We begin with a nanobody of 120 residues, docked against a DNA-binding Lrp family transcriptional regulator from Rhizobiaceae. Its CDR2 runs along the edge of a target strand, while its CDR3 rests against a neighbouring helix. Every structure and binding effect here is a prediction, and nothing has been measured.

Here is the target, possibly just one domain of the protein: MKPIFVQLQCAPGKTYEVADAIYKKEIVSEMYSTSGDYDLLIKVYVEEGEDIGKFINDNIATVPGISRSLTTLTFNAF

And here is the starting nanobody: QVQLQESGGGLVQAGGSLRLSCAASGRTSSIKSMAWFRQTPGKEREFVAAISLDKPIILYADSVKGRLTISRGNAKNTVSLQMNVLKPDDTAVYYCAASSRFLPSDADYWGQGTQVTVSS

In silico complex, binder last:
């Protein structure tokens, strides 16, 4: 399994509802409120060969209250 | 089953700091998260911050980011809320909450609350 990172920008006042909905998907390894243009930083482990786009669409993009998302892939750990 | 006890509230000048604490006792084995909420008269209870007890998960309301910090205390099932750069708008009763889930709409247990008053 490899980690990916997802940053979410949430509609005003909706960050905790979004965080709760994502937590209930049982995919979250780590999650934090962040400053700047995004509101949440999420670490998720995905299986090798998994379709990342489909994974995000099925588990993240379906959650109401998300305005933007940015997915960062990882390759090799040092 | 679970008792929550807040402490640390009081009167403070605008721009000042205050540290709230909450200790959980009783049958605490099912608790997975603890949180702070606050309420002013005539308004609904507002989420402030939450921390997971079993995963590295910490969340803040937008209105408090960068000023308030939730952390675990040294004692088991204890959390703190460090409150910096306090504003009159932070005046509220602060409630500790605990849940068998991460967050936050349906906490299973609530404290009696502690008053925080920020004067200008």

We number each chain sequentially, with no antibody scheme. Along the strand, the binder's Pro56 and Ile58 make backbone hydrogen bonds to the target's Met31 and Ser33. The binder's Ile57 lies among the target's Tyr23, Val28, Glu30 and Met31, and its Leu59 touches Ala19. On the target helix, Tyr23 meets the binder's Phe102, while Tyr16 and Asp20 meet its Pro104.

A script chooses the swaps, and each design is compared with the best so far, which we call the parent sequence.

The first design combines I58F and P104D, a pair expected to be beneficial for binding. The binder's Phe58 keeps the backbone bonds and adds contact with the target's Tyr32, plausibly a good pairing of aromatic rings. Asp104 only grazes the target's Tyr16 and Asp20, while the binder's Leu103 now reaches Tyr16. We cannot split the credit from this comparison, and both swaps enter the parent sequence.

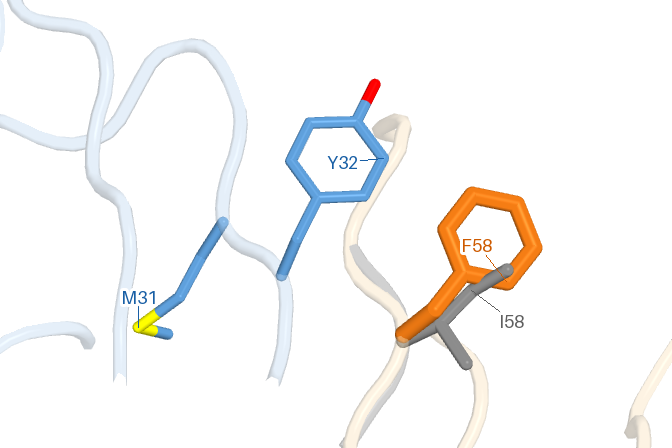
I58F beside the target's Met31 and Tyr32, with the old side chain gray, the new one orange and target residues blue. Only one of the repeated predictions is pictured each time, with dashes for its possible hydrogen bonds; some don't hold up in repeat predictions, and the text doesn't count them.

Next, the variant with F58L and F102M is predicted to bind worse. Leucine still touches the target's Tyr32, and methionine still touches its Tyr23. Each replaces a flat ring with an aliphatic chain, which may fit a tyrosine less well, but either could be responsible. We keep the parent sequence.

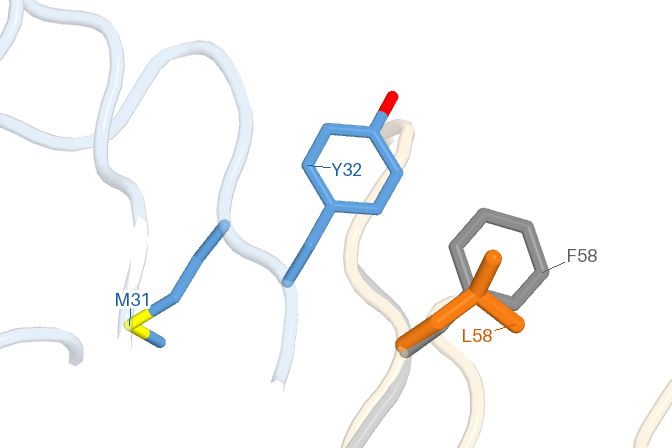
F58L beside the target's Met31 and Tyr32.

When P56D and F102M are introduced together, predicted binding is greatly weakened. Asp56 preserves proline's backbone bond but puts a negative charge beside the target's Glu30, and the binder's Lys65 loses its salt bridge to Asp39. Met102 gains a backbone bond to the target's Asp20. Repulsion is a reasonable suspect, though neither swap is isolated. We keep neither.

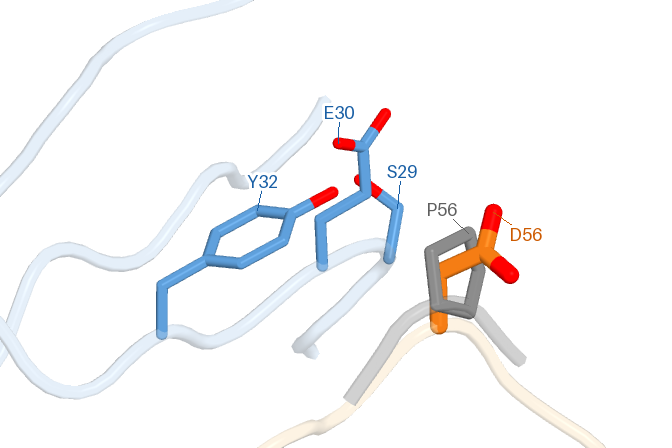
P56D with the target's Ser29, Glu30 and Tyr32.

In our computational screen, I57F is predicted to weaken binding sharply. The ring retains isoleucine's contacts with the target's Tyr23, Val28 and Met31 and extends to Ser29 and Glu30, yet the binder's Lys55 loses its hydrogen bond to the Val28 backbone. Perhaps the ring is too bulky to seat properly. Isoleucine stays.

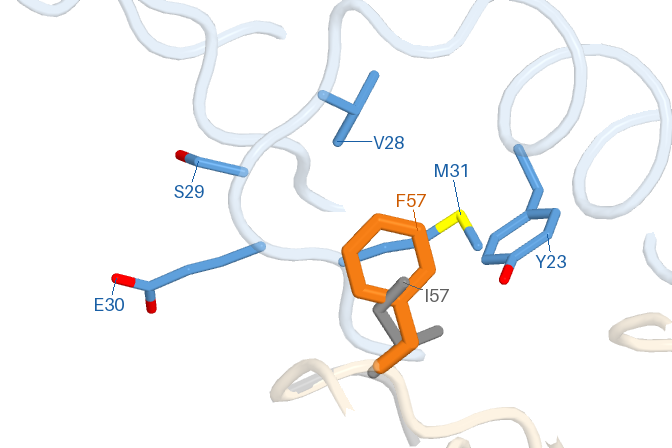
I57F among the target's Tyr23, Val28, Ser29, Glu30 and Met31.

With F102Q, modelled binding deteriorates relative to the parent sequence. Glutamine leaves the target's Tyr23 and hydrogen-bonds to Lys24, while the binder's Leu103 shifts onto Tyr23. The new bond apparently fails to repay the loss of the ring, and we discard the swap.

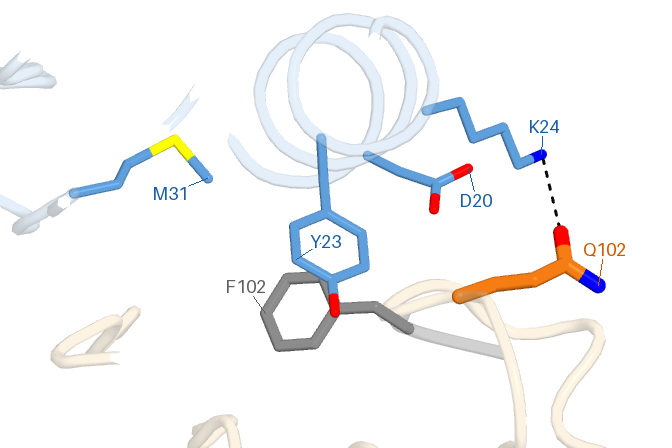
F102Q near the target's Asp20, Tyr23, Lys24 and Met31.

F102S is expected to be beneficial for binding. Serine also gives up the target's Tyr23, but hydrogen-bonds to Asp20, and the binder's Leu103 again moves onto Tyr23. Since glutamine allowed that same move, the advantage may lie in serine's small size and short polar reach. Ser102 joins the parent sequence.

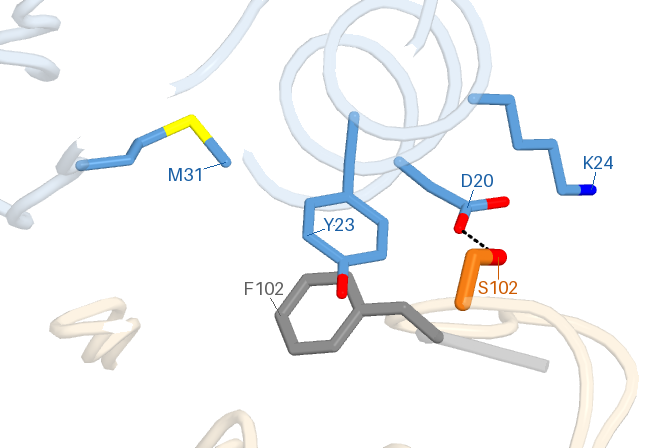
F102S near the target's Asp20, Tyr23, Lys24 and Met31.

On this new background, the I57F variant is predicted to bind far worse. The ring adds the target's Ser29 to isoleucine's contacts, but the binder's Leu59 loses Met31, and its Phe37 and Leu103 lose contacts with Tyr16. Again we infer that extra bulk unsettles the neighbours, and we keep isoleucine.

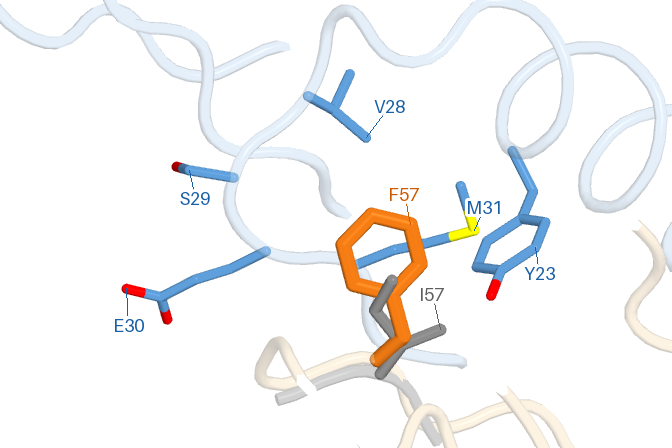
I57F among the target's Tyr23, Val28, Ser29, Glu30 and Met31.

When I57F and F58I are introduced together, exchanging the two side chains, predicted binding falls steeply. The parent sequence has isoleucine against the target's Tyr23 and Val28 and a ring against Tyr32. The variant yields no reliable bound structure, so we have no new contacts to read, and we drop it.

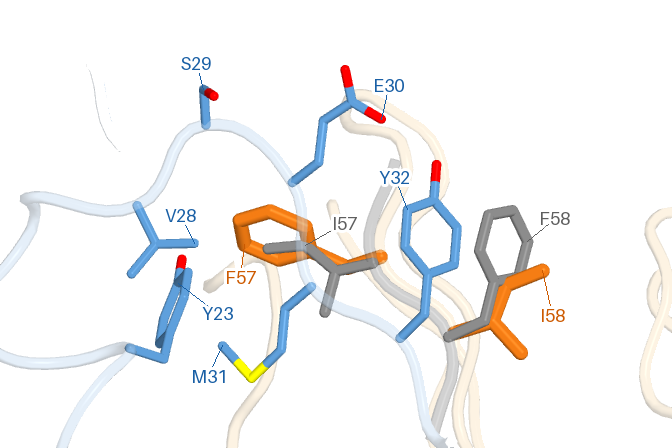
I57F and F58I with the target's Tyr23, Val28 and Ser29 through Tyr32.

Our screen predicts that L59Q weakens binding severely. The binder's Leu59 nestles among the target's Tyr16, Ala19 and Met31, a largely hydrophobic patch. With glutamine, the nanobody cannot be placed with confidence. Burying an amide without hydrogen-bond partners is costly, which may be the reason. Leucine stays.

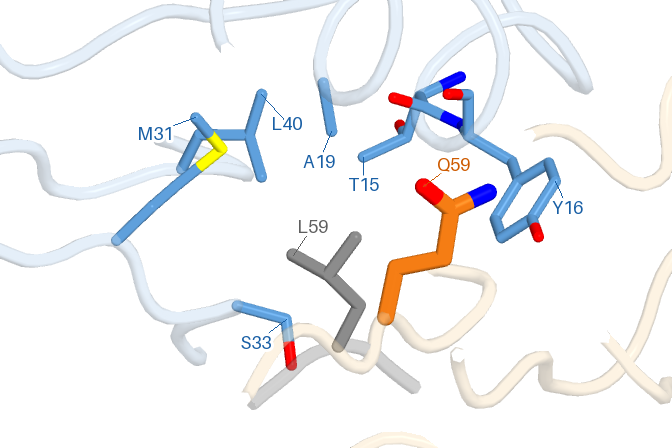
L59Q with the target's Thr15, Tyr16, Ala19, Met31, Ser33 and Leu40.

For D54N with P56I, computed binding deteriorates greatly. Asn54 finds a hydrogen bond to the target's Tyr23, where aspartate had no stable partner. Ile56 keeps proline's contacts and adds Tyr32, although the binder's Ile57 loses Glu30. These contacts hardly explain the drop; proline's rigidity may matter, but the swaps are not separated. Neither is retained.

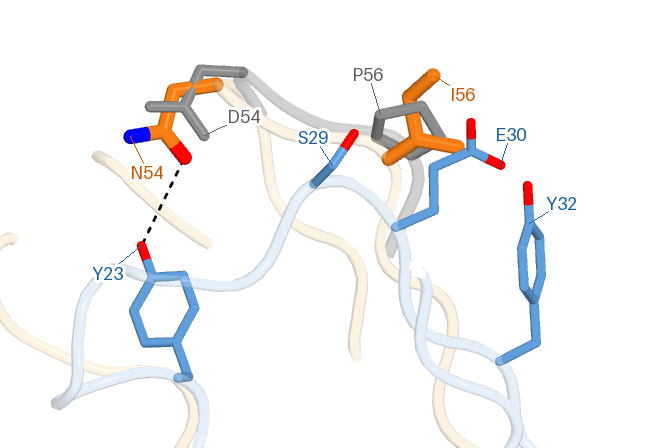
P56I and D54N with the target's Tyr23, Ser29, Glu30 and Tyr32.

The pair F58I and D104P, which restores two starting residues, is expected to be detrimental to binding. Proline keeps the backbone bond to the target's Tyr16 and removes a negative charge near Asp20, which ought to help. Ile58 still reaches the target's Tyr32, but the binder's Ile57 loses Val28 and Glu30. The parent sequence stands.

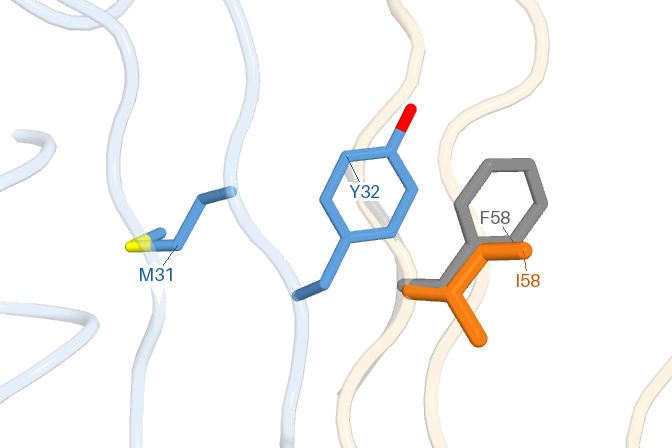
F58I beside the target's Met31 and Tyr32.

The S52I variant is predicted to bind worse. The binder's Ser52 only brushes the target's Tyr23, whereas isoleucine leans against it, and the binder's Leu103 gains contact with Asp20. The contacts offer no clear reason for the loss, and we keep serine.

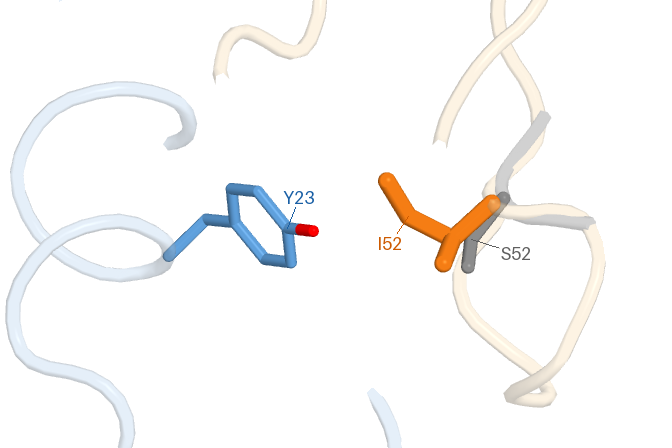
S52I beside the target's Tyr23.

When S102R is introduced, binding is predicted to be much weaker. Serine's hydrogen bond to the target's Asp20 disappears, and arginine lies against the target's Lys24. A long, positive side chain beside another positive charge is a plausible cause. Ser102 stays.

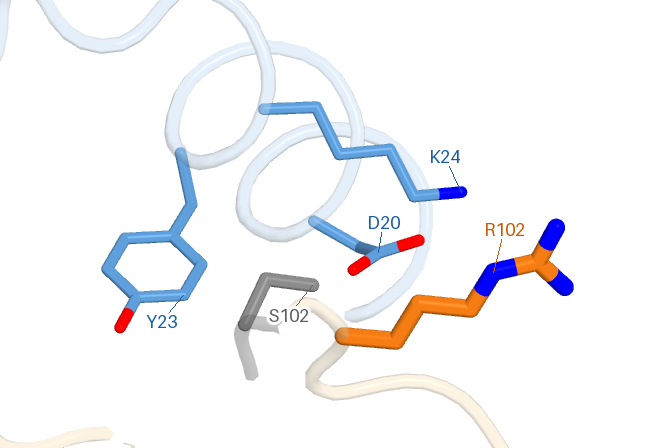
S102R near the target's Asp20, Tyr23 and Lys24.

In the screen, S52T with I57P is predicted to weaken binding drastically. No dependable complex emerges. Ser52 had scarcely reached the target, but Ile57 had touched its Tyr23, Val28, Glu30 and Met31. Proline could sacrifice that packing and distort the paired backbone, though we cannot exclude an effect of threonine. We discard both.

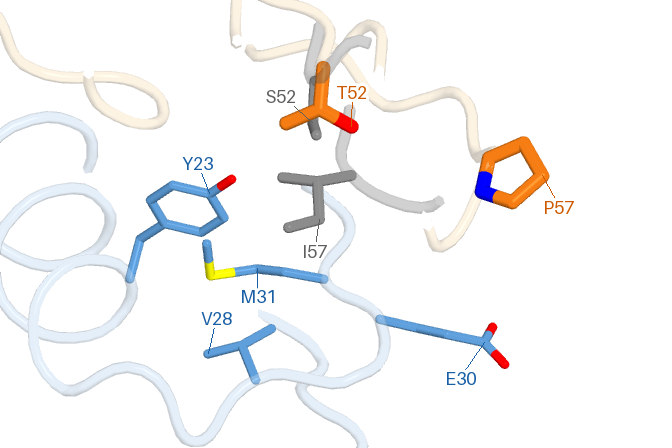
I57P and S52T laid onto the earlier design's pose, with the target's Tyr23, Val28, Glu30 and Met31.

For F58I alone, modelled binding deteriorates sharply. Isoleucine keeps the backbone bonds and still touches the target's Tyr32, so the difference may be how well a ring covers that tyrosine. Notice that the loss was milder when D104P came along, which suggests that Phe58, more than Asp104, drove our first gain. Phenylalanine stays.

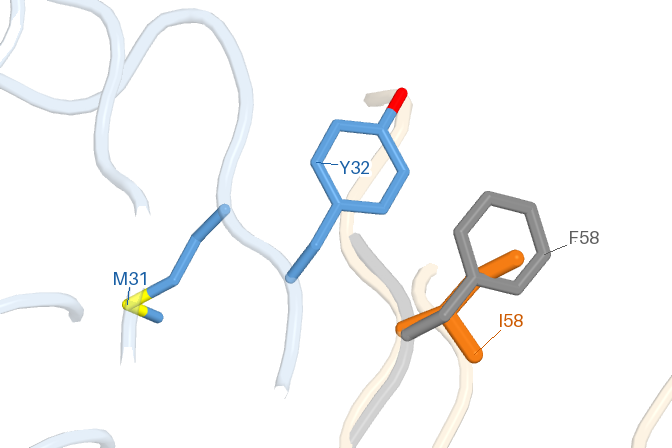
F58I beside the target's Met31 and Tyr32.

F58M is expected to be strongly detrimental to binding. Methionine has the same partners as phenylalanine, bonding through its backbone to the target's Met31 and Ser33 and touching Tyr32. Being hydrophobic seems insufficient here, and a flexible chain may be a poor substitute for a rigid ring. The parent sequence is unchanged.

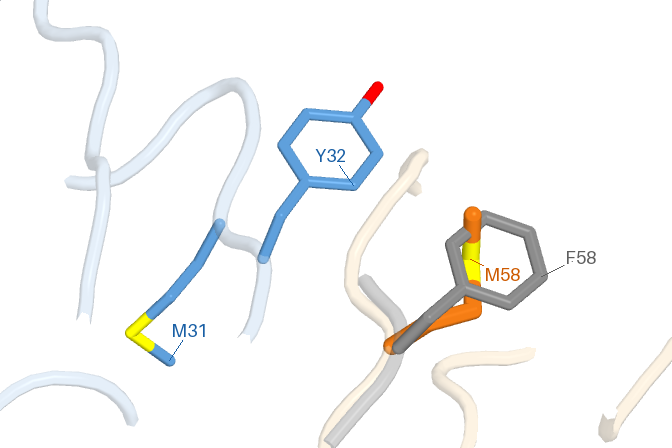
F58M beside the target's Met31 and Tyr32.

The S33T variant, changed in the binder's CDR1, is predicted to bind better. Serine had no lasting contact, while threonine, one methyl group larger, reaches the target's Tyr23. The binder's Ser105 also gains a hydrogen bond to Lys24, though its Phe37 and Leu59 lose contacts with Tyr16 and Met31, respectively. The methyl may fill a small gap, and we carry Thr33 forward.

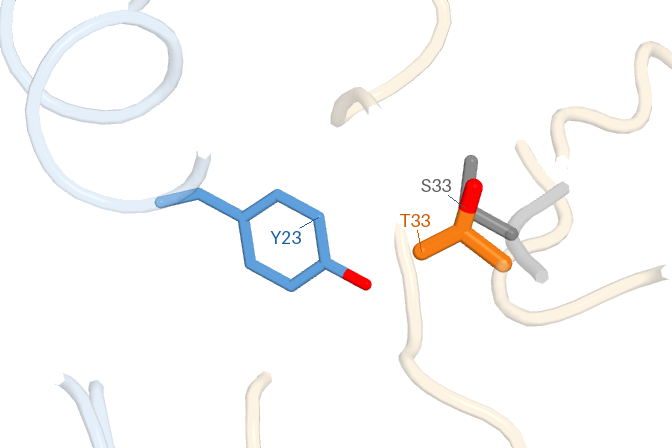
The binder's S33T beside the target's Tyr23.

When F58Y and S102Y are introduced, predicted binding is greatly weakened. Tyr58 keeps phenylalanine's partners, and Tyr102 touches the target's Lys24, as serine does in the current parent sequence. However, the binder's Ser105 loses its bond to Lys24, and its Ile57 loses Glu30. Bulk at 102 or the hydroxyl at 58 could be responsible. We keep neither.

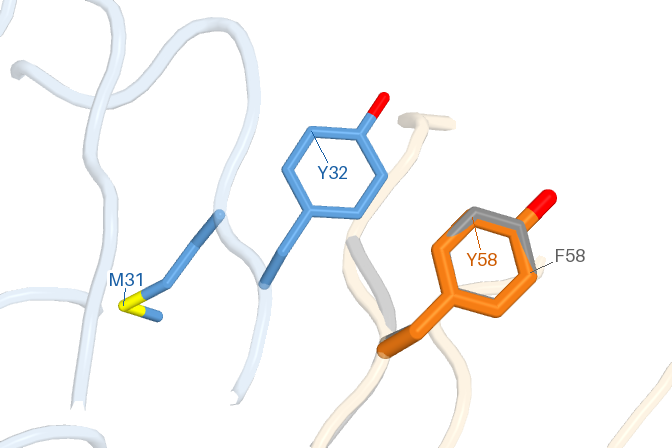
F58Y beside the target's Met31 and Tyr32.

Our screen predicts that K55F with F58Y weakens binding sharply. Phe55 touches the target's Ser29 but cannot make lysine's hydrogen bond to the Val28 backbone. Tyr58 retains the contact with Tyr32, while the binder's Ser105 loses its bonds to Tyr16 and Lys24. Tyr58 has now featured in two large losses, though never alone. We drop this pair too.

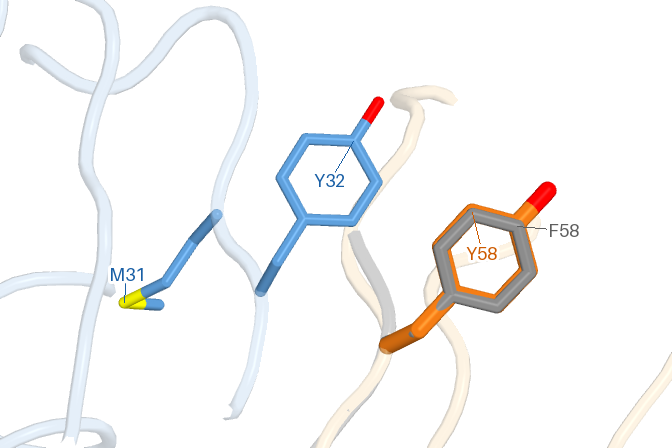
F58Y beside the target's Met31 and Tyr32.

That brings us to the best design, which carries S33T, I58F, F102S and P104D. It is predicted to bind far better than the start, with a confidently modelled interface.

Here is its sequence: QVQLQESGGGLVQAGGSLRLSCAASGRTSSIKTMAWFRQTPGKEREFVAAISLDKPIFLYADSVKGRLTISRGNAKNTVSLQMNVLKPDDTAVYYCAASSRSLDSDADYWGQGTQVTVSS

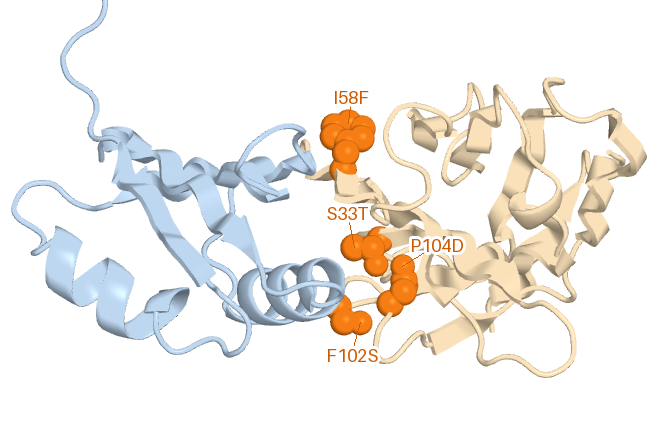
The whole final complex, with the target pale blue, the binder pale orange and side chains that differ from the start as orange spheres.

So what does this target want? Along its strand, the predictions favor a CDR2 that pairs backbone to backbone with Met31 and Ser33. On the binder, that stretch does best with isoleucine at 57, phenylalanine at 58 against the target's Tyr32, and leucine at 59 against Tyr16 and Ala19. Lys55 and Pro56 look worth keeping, although they were only changed in pairs. From the framework, Phe47 meets the target's Tyr16, Tyr60 meets Ser33, and Lys65 forms a salt bridge with Asp39.

Along the helix, the predictions favor modest side chains: threonine at binder position 33 against the target's Tyr23, and serine at 102 beside Lys24. The binder's Leu103 covers Ala19, Asp20 and Tyr23, and its Ser105 hydrogen-bonds to Tyr16, Asp20 and Lys24. Asp104 has no demonstrated benefit of its own.

The predictions argue against a bulky ring at binder position 57, an aliphatic replacement at 58, a polar amide at 59 and isoleucine at 52. They also discourage a positive charge at 102 beside the target's Lys24 and, less certainly, a negative one at 56 beside Glu30. Several designs add contacts and still lose predicted affinity, so what this surface appears to reward is a close fit of size, shape and charge.